A phenylalanine on a helix of the target, a DUF2922 domain-containing protein from Carnobacteriaceae, marks the site covered by the starting nanobody. The site also holds leucine, isoleucine and methionine side chains, interspersed with serines and a lysine.

The target sequence, which may be one domain of the protein, is: MAKSLELRFGTSLGKTKAMSVKDPILNLTTEKAQQAMNSIISLNMFQLEGANPYATVVGARYVERVVEDIFEVE

The starting binder is: QVQLVESGGGSVQPGGSLRLSCVVSGYSISDLAKGWFRQVPGKGLEWVSGIDPEAIVSYYADSVKGRFTISQDNAKNTVYLQMNSLKPEDTAMYYCAAREIGEYYYSGRYYWGKGTQVTVSS

All structures and outcomes here are computational predictions, and none comes from an experiment. Residues are numbered sequentially along each chain, not by an antibody scheme. Each step mutates the incumbent, the best design so far, and is judged against it.

Step 1 changes the binder by D52Y+Y59L, both in CDR2. D52 rests against target A36, and Y59 against target M19 and I40. What follows for predicted binding is impairment. The variant cannot be placed reliably, so its contacts are unknown. A bulky ring may crowd position 52, or leucine may cover less surface than Y59, but the effects cannot be separated.

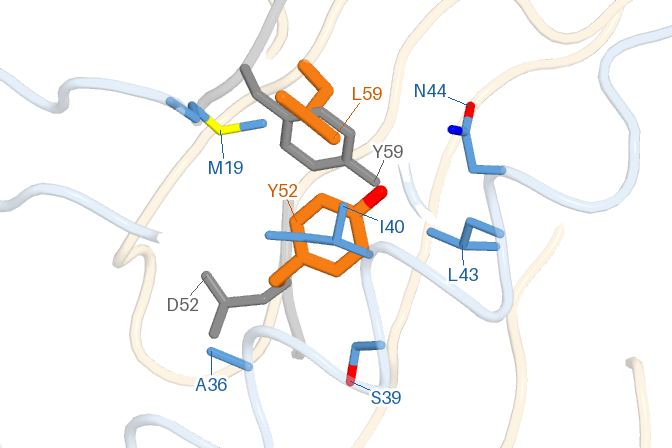
Binder mutations D52Y+Y59L are shown near target M19, A36 and I40, with old side chains in gray, new ones in orange and target residues in blue. These views use one predicted model apiece and draw its polar contacts as dashes; a bond that most other predictions lack is treated as absent in the text.

Step 2 introduces E54L+Y105S. In CDR2, E54 forms a salt bridge with target K32; in CDR3, Y105 lies against target I41 and hydrogen-bonds through its backbone to target S42. In this variant, the modelled interaction is weakened. No dependable arrangement of the complex emerges. Loss of the charge pair, of the aromatic ring or of both could be responsible.

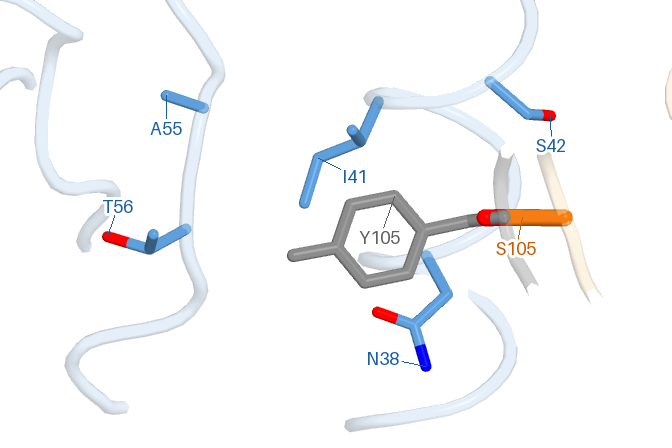
Binder mutation Y105S is shown with target N38, I41 and S42.

Step 3 combines G50K+I101S. G50 in CDR2 grazes target L43, and I101 in CDR3 sits against target S39. With these mutations, the complex is expected to form less readily, and the starting design remains the incumbent. The variant's placement is uncertain. A long, charged lysine may fit poorly beside a leucine, although the smaller side chain at 101 may also contribute.

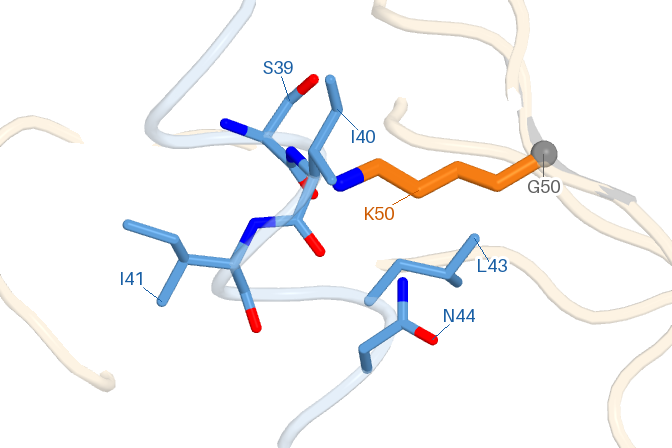
The variant carrying G50K is laid onto the earlier design's pose, near target S39, I40 and L43.

Step 4 makes G35Y+E103K. G35 in CDR1 only brushes target L43, and E103 in CDR3 has no persistent partner. The predicted consequence is enhanced binding, and both mutations are carried forward. Binder Y35 lies against target L43 and hydrogen-bonds to the backbone of target S39, while K103 just reaches target N38.

Elsewhere, binder W47 gains contact with target L43 and L48, and binder Y59 bonds to the target S39 backbone. Binder I56 loses target I25, and binder R99 and Y110 lose their bonds to the target S42 backbone. Tyrosine plausibly fills space that glycine leaves empty, though this step alone cannot divide the credit.

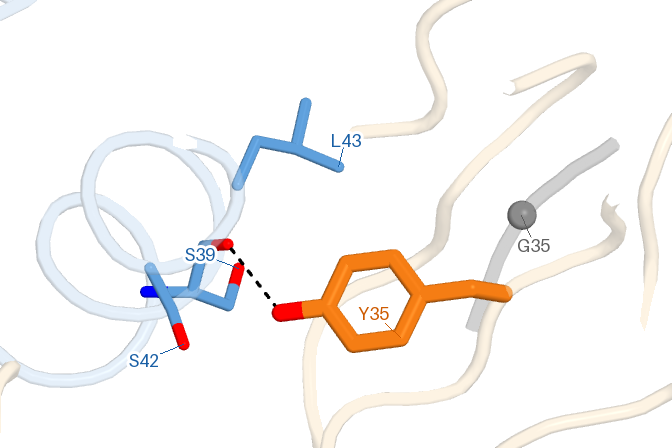
Binder mutation G35Y is shown with target S39, S42 and L43.

Step 5 applies Y35G+R99K. Y35 engages target S39 and L43, and R99 in CDR3 hydrogen-bonds to target S42. In this variant, the computed interaction is greatly weakened. K99 keeps the bond to S42, but G35 hardly reaches L43. Binder P53 gains target S39, while framework F37 and L45 lose target L48 and framework W47 loses target L43. The lost hydrophobic contacts suggest a role for the ring, without excluding a cost from lysine.

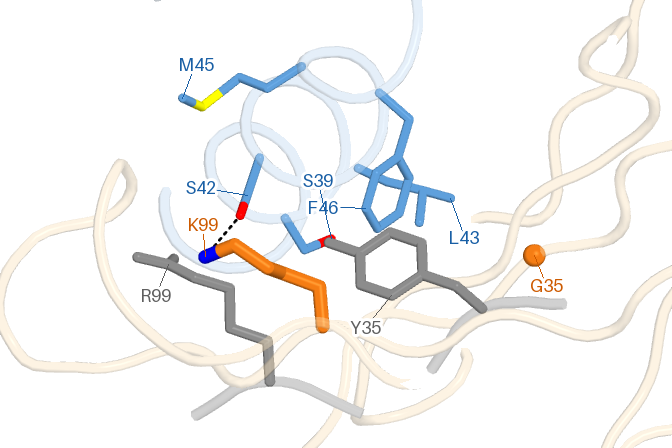
Binder mutations Y35G+R99K are shown with target S39, S42, L43 and M45.

Step 6 introduces Y59Q+R99P. Y59 covers target M19, I40 and L43 and bonds to the target S39 backbone, while R99 bonds to target S42. After these mutations, the complex is predicted to form far less readily. No trustworthy binding geometry is found. Glutamine gives up an aromatic surface, and proline may distort the base of CDR3; either could account for the result.

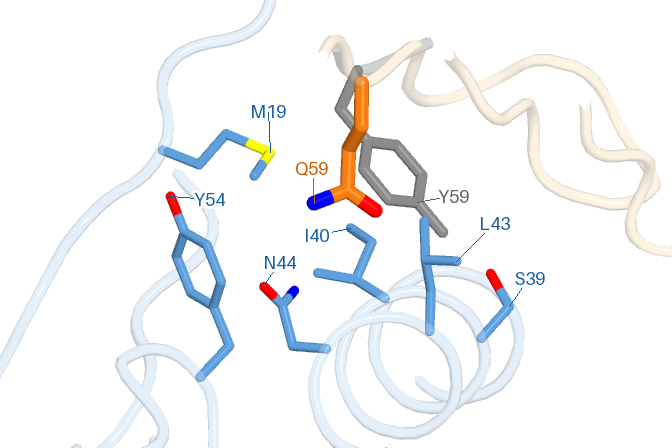
Binder mutation Y59Q is shown with target M19, S39, I40 and L43.

Step 7 changes the binder by E54Q, at a glutamate that lies along target K32 and pairs with its charge. What follows for modelled binding is impairment. Q54 makes only glancing contact with target I25 and Q35. Binder Y106 gains target S42, but framework F37, L45 and W47 all lose target L48. Because glutamine is nearly the size of glutamate, the missing negative charge is the likely cause.

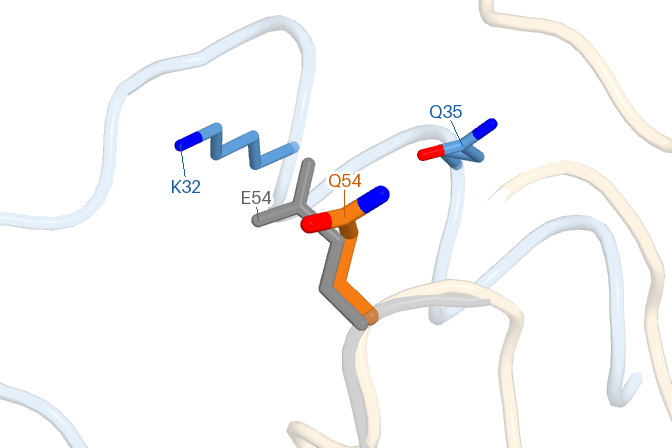
Binder mutation E54Q is shown with target K32 and Q35.

Step 8 makes R99E, reversing the charge of the residue that bonds to target S42. In the R99E variant, the predicted interaction is severely weakened. The binder has no well-defined position, so contacts offer no explanation. One possibility is that a carboxylate is costly to shelter from water at the base of CDR3.

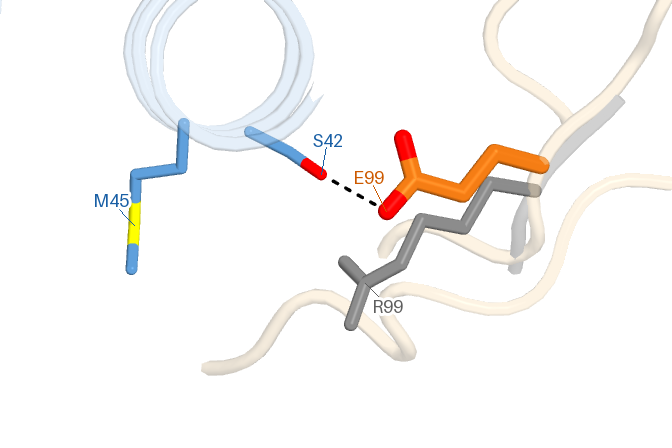
Binder mutation R99E is shown with target S42 and M45.

Step 9 makes D52E, lengthening the acidic side chain that rests against target A36. If the binder undergoes this mutation, its complex is expected to form much less readily. The variant cannot be positioned with confidence. Since the charge is unchanged, the result suggests a tight geometric requirement at position 52, consistent with the unfavorable variant containing D52Y.

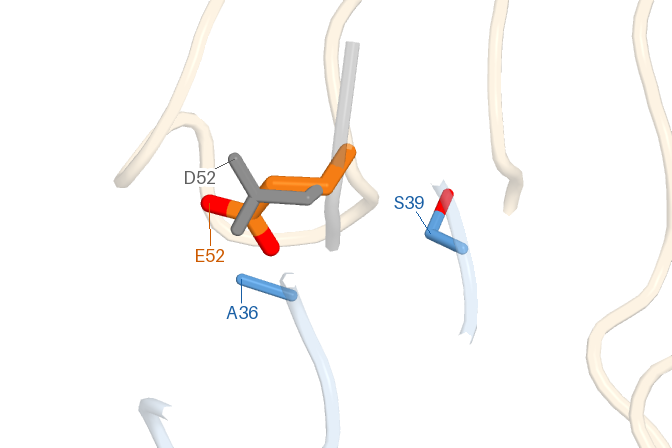
Binder mutation D52E is shown with target A36 and S39.

Step 10 introduces I56M in CDR2, where isoleucine nestles among target L28, K32 and A36. The computed effect on binding is impairment. M56 reaches target I25 and keeps L28, but leaves K32 and A36. Binder Y35 and V57 gain packing with target S39 and A36, respectively, while binder I101 loses target Q35 and N38 and binder Y105 loses N38. The compact, branched isoleucine probably fits this helix face better than a flexible methionine.

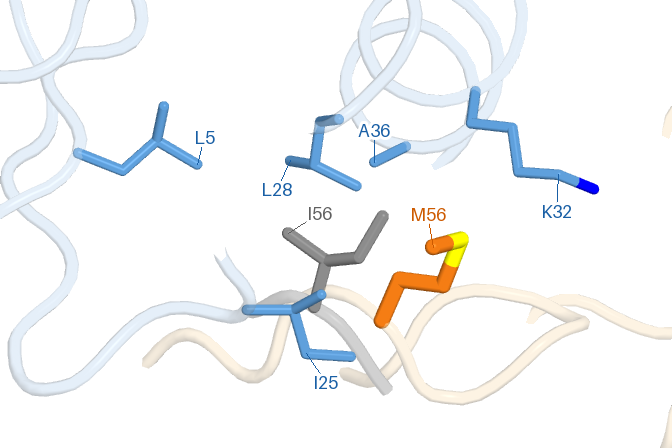
Binder mutation I56M is shown with target I25, L28, K32 and A36.

Step 11 makes R99G, removing the side chain that bonds to target S42. In the R99G variant, the modelled interaction is roughly preserved, and the incumbent stays. G99 has no lasting target contact, and binder I101 loses target Q35. The arginine's hydrogen bond thus appears dispensable, so the R99E penalty more likely comes from adding glutamate than from removing arginine.

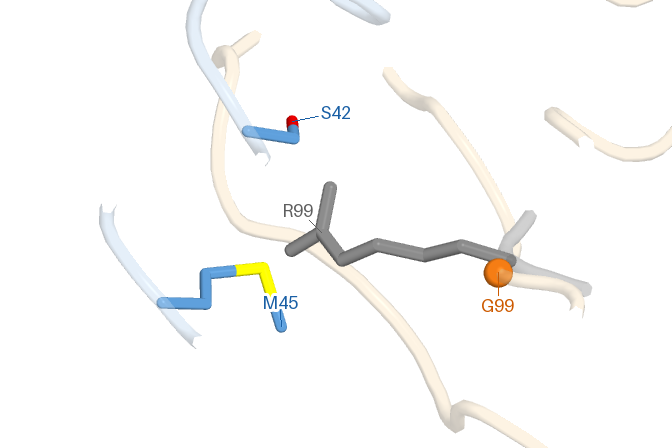
Binder mutation R99G is shown with target S42 and M45.

Step 12 applies I101R to a CDR3 residue that spans target Q35, N38 and S39. With this mutation, the complex is predicted to form less readily. Of those partners, R101 retains only Q35. Although this stretch of helix is polar, it seems better served by a snug aliphatic side chain than by a long, charged one.

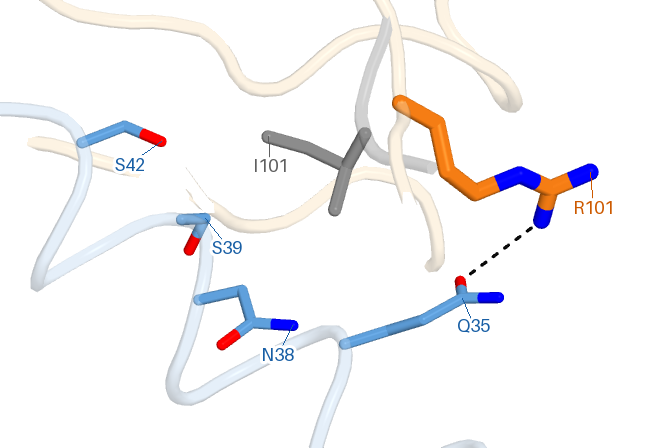
Binder mutation I101R is shown with target Q35, N38 and S39.

Step 13 changes the binder by Y35G alone, at the tyrosine that meets target L43 and the target S39 backbone. What follows for predicted binding is impairment. G35 scarcely contacts L43, and the framework contacts lost in step 5 disappear again. Binder W47, P53 and I56 gain target Q47, S39 and I25, respectively, without compensating. With K103 still present, this isolates a contribution from Y35, probably through filling space and supporting nearby packing. The larger loss in step 5 suggests that lysine at 99 adds a cost of its own there, even though glycine is tolerated in the incumbent.

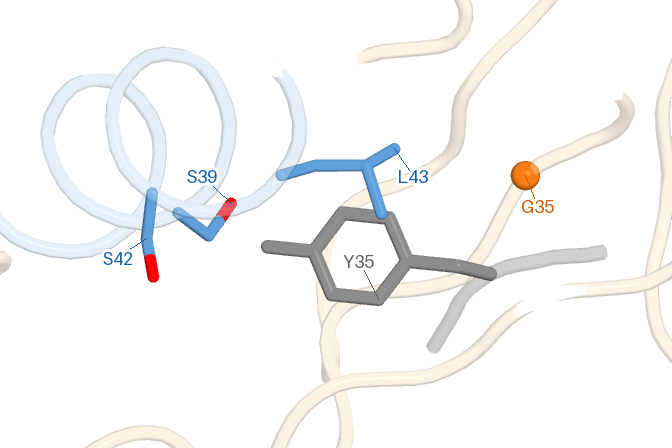
Binder mutation Y35G is shown with target S39, S42 and L43.

Step 14 introduces Y59W. The tyrosine contacts target M19, I40 and L43 and bonds to the target S39 backbone. In the Y59W variant, the computed interaction is strengthened, and this design becomes the incumbent. W59 lies across M19, S39 and I40, without the hydrogen bond or the L43 contact. Binder V57 gains target I40, binder R99 gains target M45, and binder Y110 bonds to the M45 backbone. The broader ring may fit this largely hydrophobic patch well enough to outweigh what is lost.

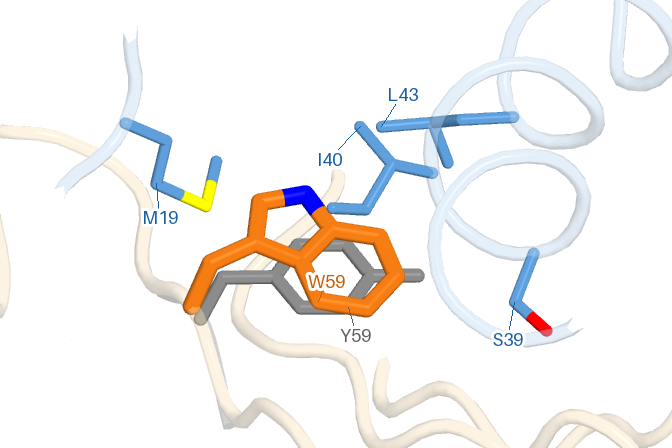
Binder mutation Y59W is shown with target M19, S39, I40 and L43.

Step 15 makes I56M in the incumbent carrying W59, where I56 still touches target L28, K32 and A36. With this mutation, the complex is expected to form far less readily. M56 contacts target I25, L28 and K32 but not A36. Binder V57 trades target V21 and I40 for A36, and binder R99 loses its bond to target S42. In both backgrounds methionine moves from A36 toward I25, which may disturb how CDR2 is seated.

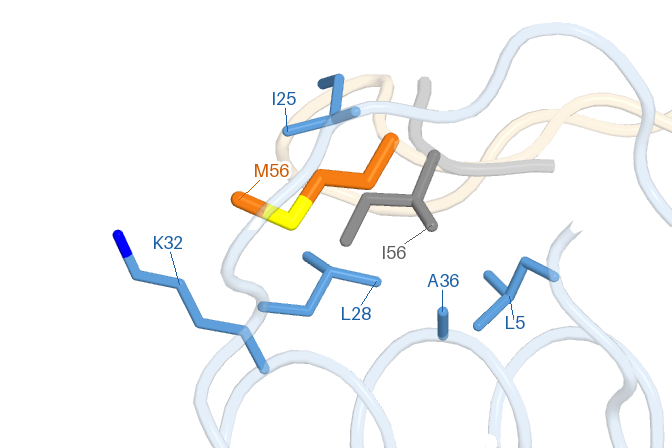
Binder mutation I56M is shown with target L5, I25, L28, K32 and A36.

Step 16 changes the binder by Y105H, at a ring lying against target N38, I41 and M45. What follows for modelled binding is essentially no net effect, and the incumbent keeps tyrosine. H105 only skims N38. The tyrosine's packing therefore seems to add little, which hints, together with step 7, that E54L contributes to the loss in step 2.

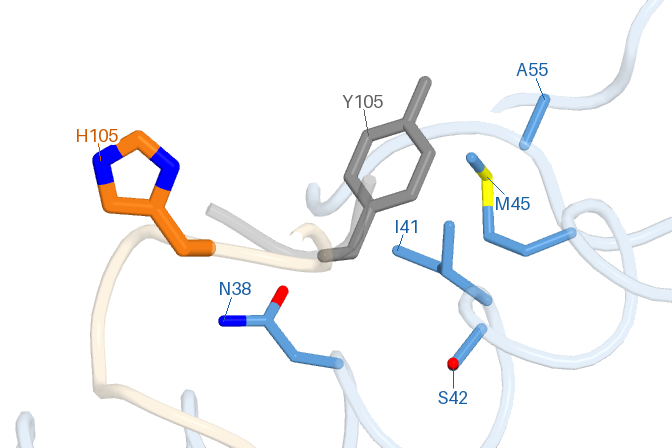
Binder mutation Y105H is shown with target N38, I41 and M45.

Step 17 introduces Y110S in CDR3. Y110 leans on target M45 and F46 and hydrogen-bonds to the M45 backbone. In the Y110S variant, the predicted interaction is strengthened, and the mutation is carried forward. S110 has only marginal contact with F46, so the contacts do not explain the gain. Relief of crowding near the phenylalanine is possible but unproven.

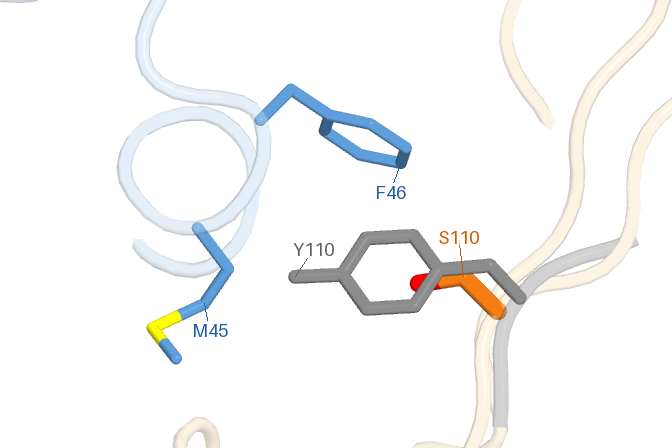
Binder mutation Y110S is shown with target M45 and F46.

Step 18 makes V57M in CDR2, where valine sits against target L7, V21 and I40. If the binder undergoes this mutation, its complex is predicted to form less readily, so valine stays. M57 keeps those partners and adds target M19, while framework L45 gains a backbone-to-backbone hydrogen bond with target E49. These additions do not account for the decline. The longer, more flexible side chain may be costly to accommodate.

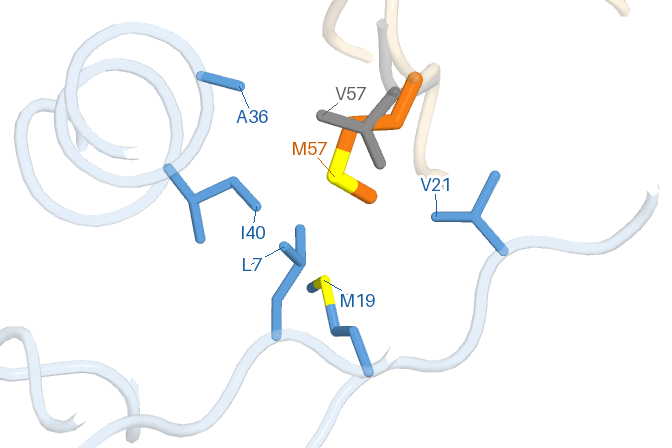
Binder mutation V57M is shown with target L7, M19, V21 and I40.

The best design overall comes from step 17 and carries G35Y+Y59W+E103K+Y110S. Its predicted binding is far better than that of the starting design, and its interface is modelled with confidence.

Its sequence is: QVQLVESGGGSVQPGGSLRLSCVVSGYSISDLAKYWFRQVPGKGLEWVSGIDPEAIVSWYADSVKGRFTISQDNAKNTVYLQMNSLKPEDTAMYYCAAREIGKYYYSGRSYWGKGTQVTVSS

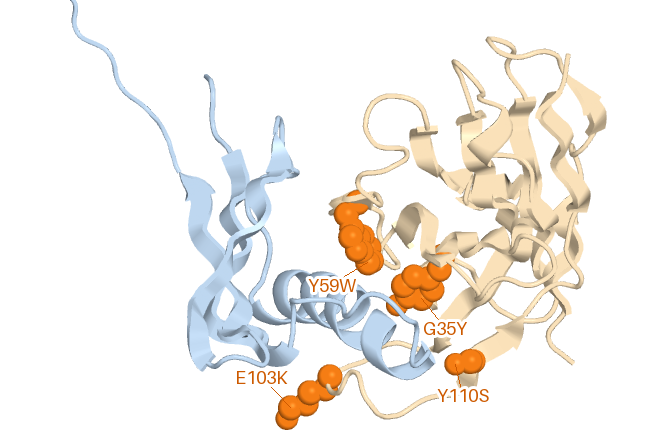
The whole final complex is shown with the target in pale blue, the binder in pale orange and the side chains that differ from the start as orange spheres.

The predictions favor a binder that covers the target's hydrophobic surface with well-placed aromatic residues. Tyrosine at binder position 35 meets target L43 and F46 and bonds to the target S39 backbone, while tryptophan at 59 covers target M19, S39 and I40. Framework F37, W47 and W112 complete the packing around target L43, F46 and L48, although no step varies them. In CDR2, the preference is for a short aspartate at 52 beside target A36, a negative charge at 54 opposite target K32, and branched isoleucine and valine at 56 and 57.

In CDR3, the predictions favor isoleucine over arginine at 101 and serine over tyrosine at 110. Position 99 tolerates glycine and position 105 tolerates histidine, while the contribution of K103 is never isolated. The changes to avoid in the binder are removing the ring at 35, lengthening 52, neutralizing 54, placing methionine at 56 or 57, and placing glutamate at 99. At this site, side-chain fit appears to matter more to predicted binding than simply reaching more of the target.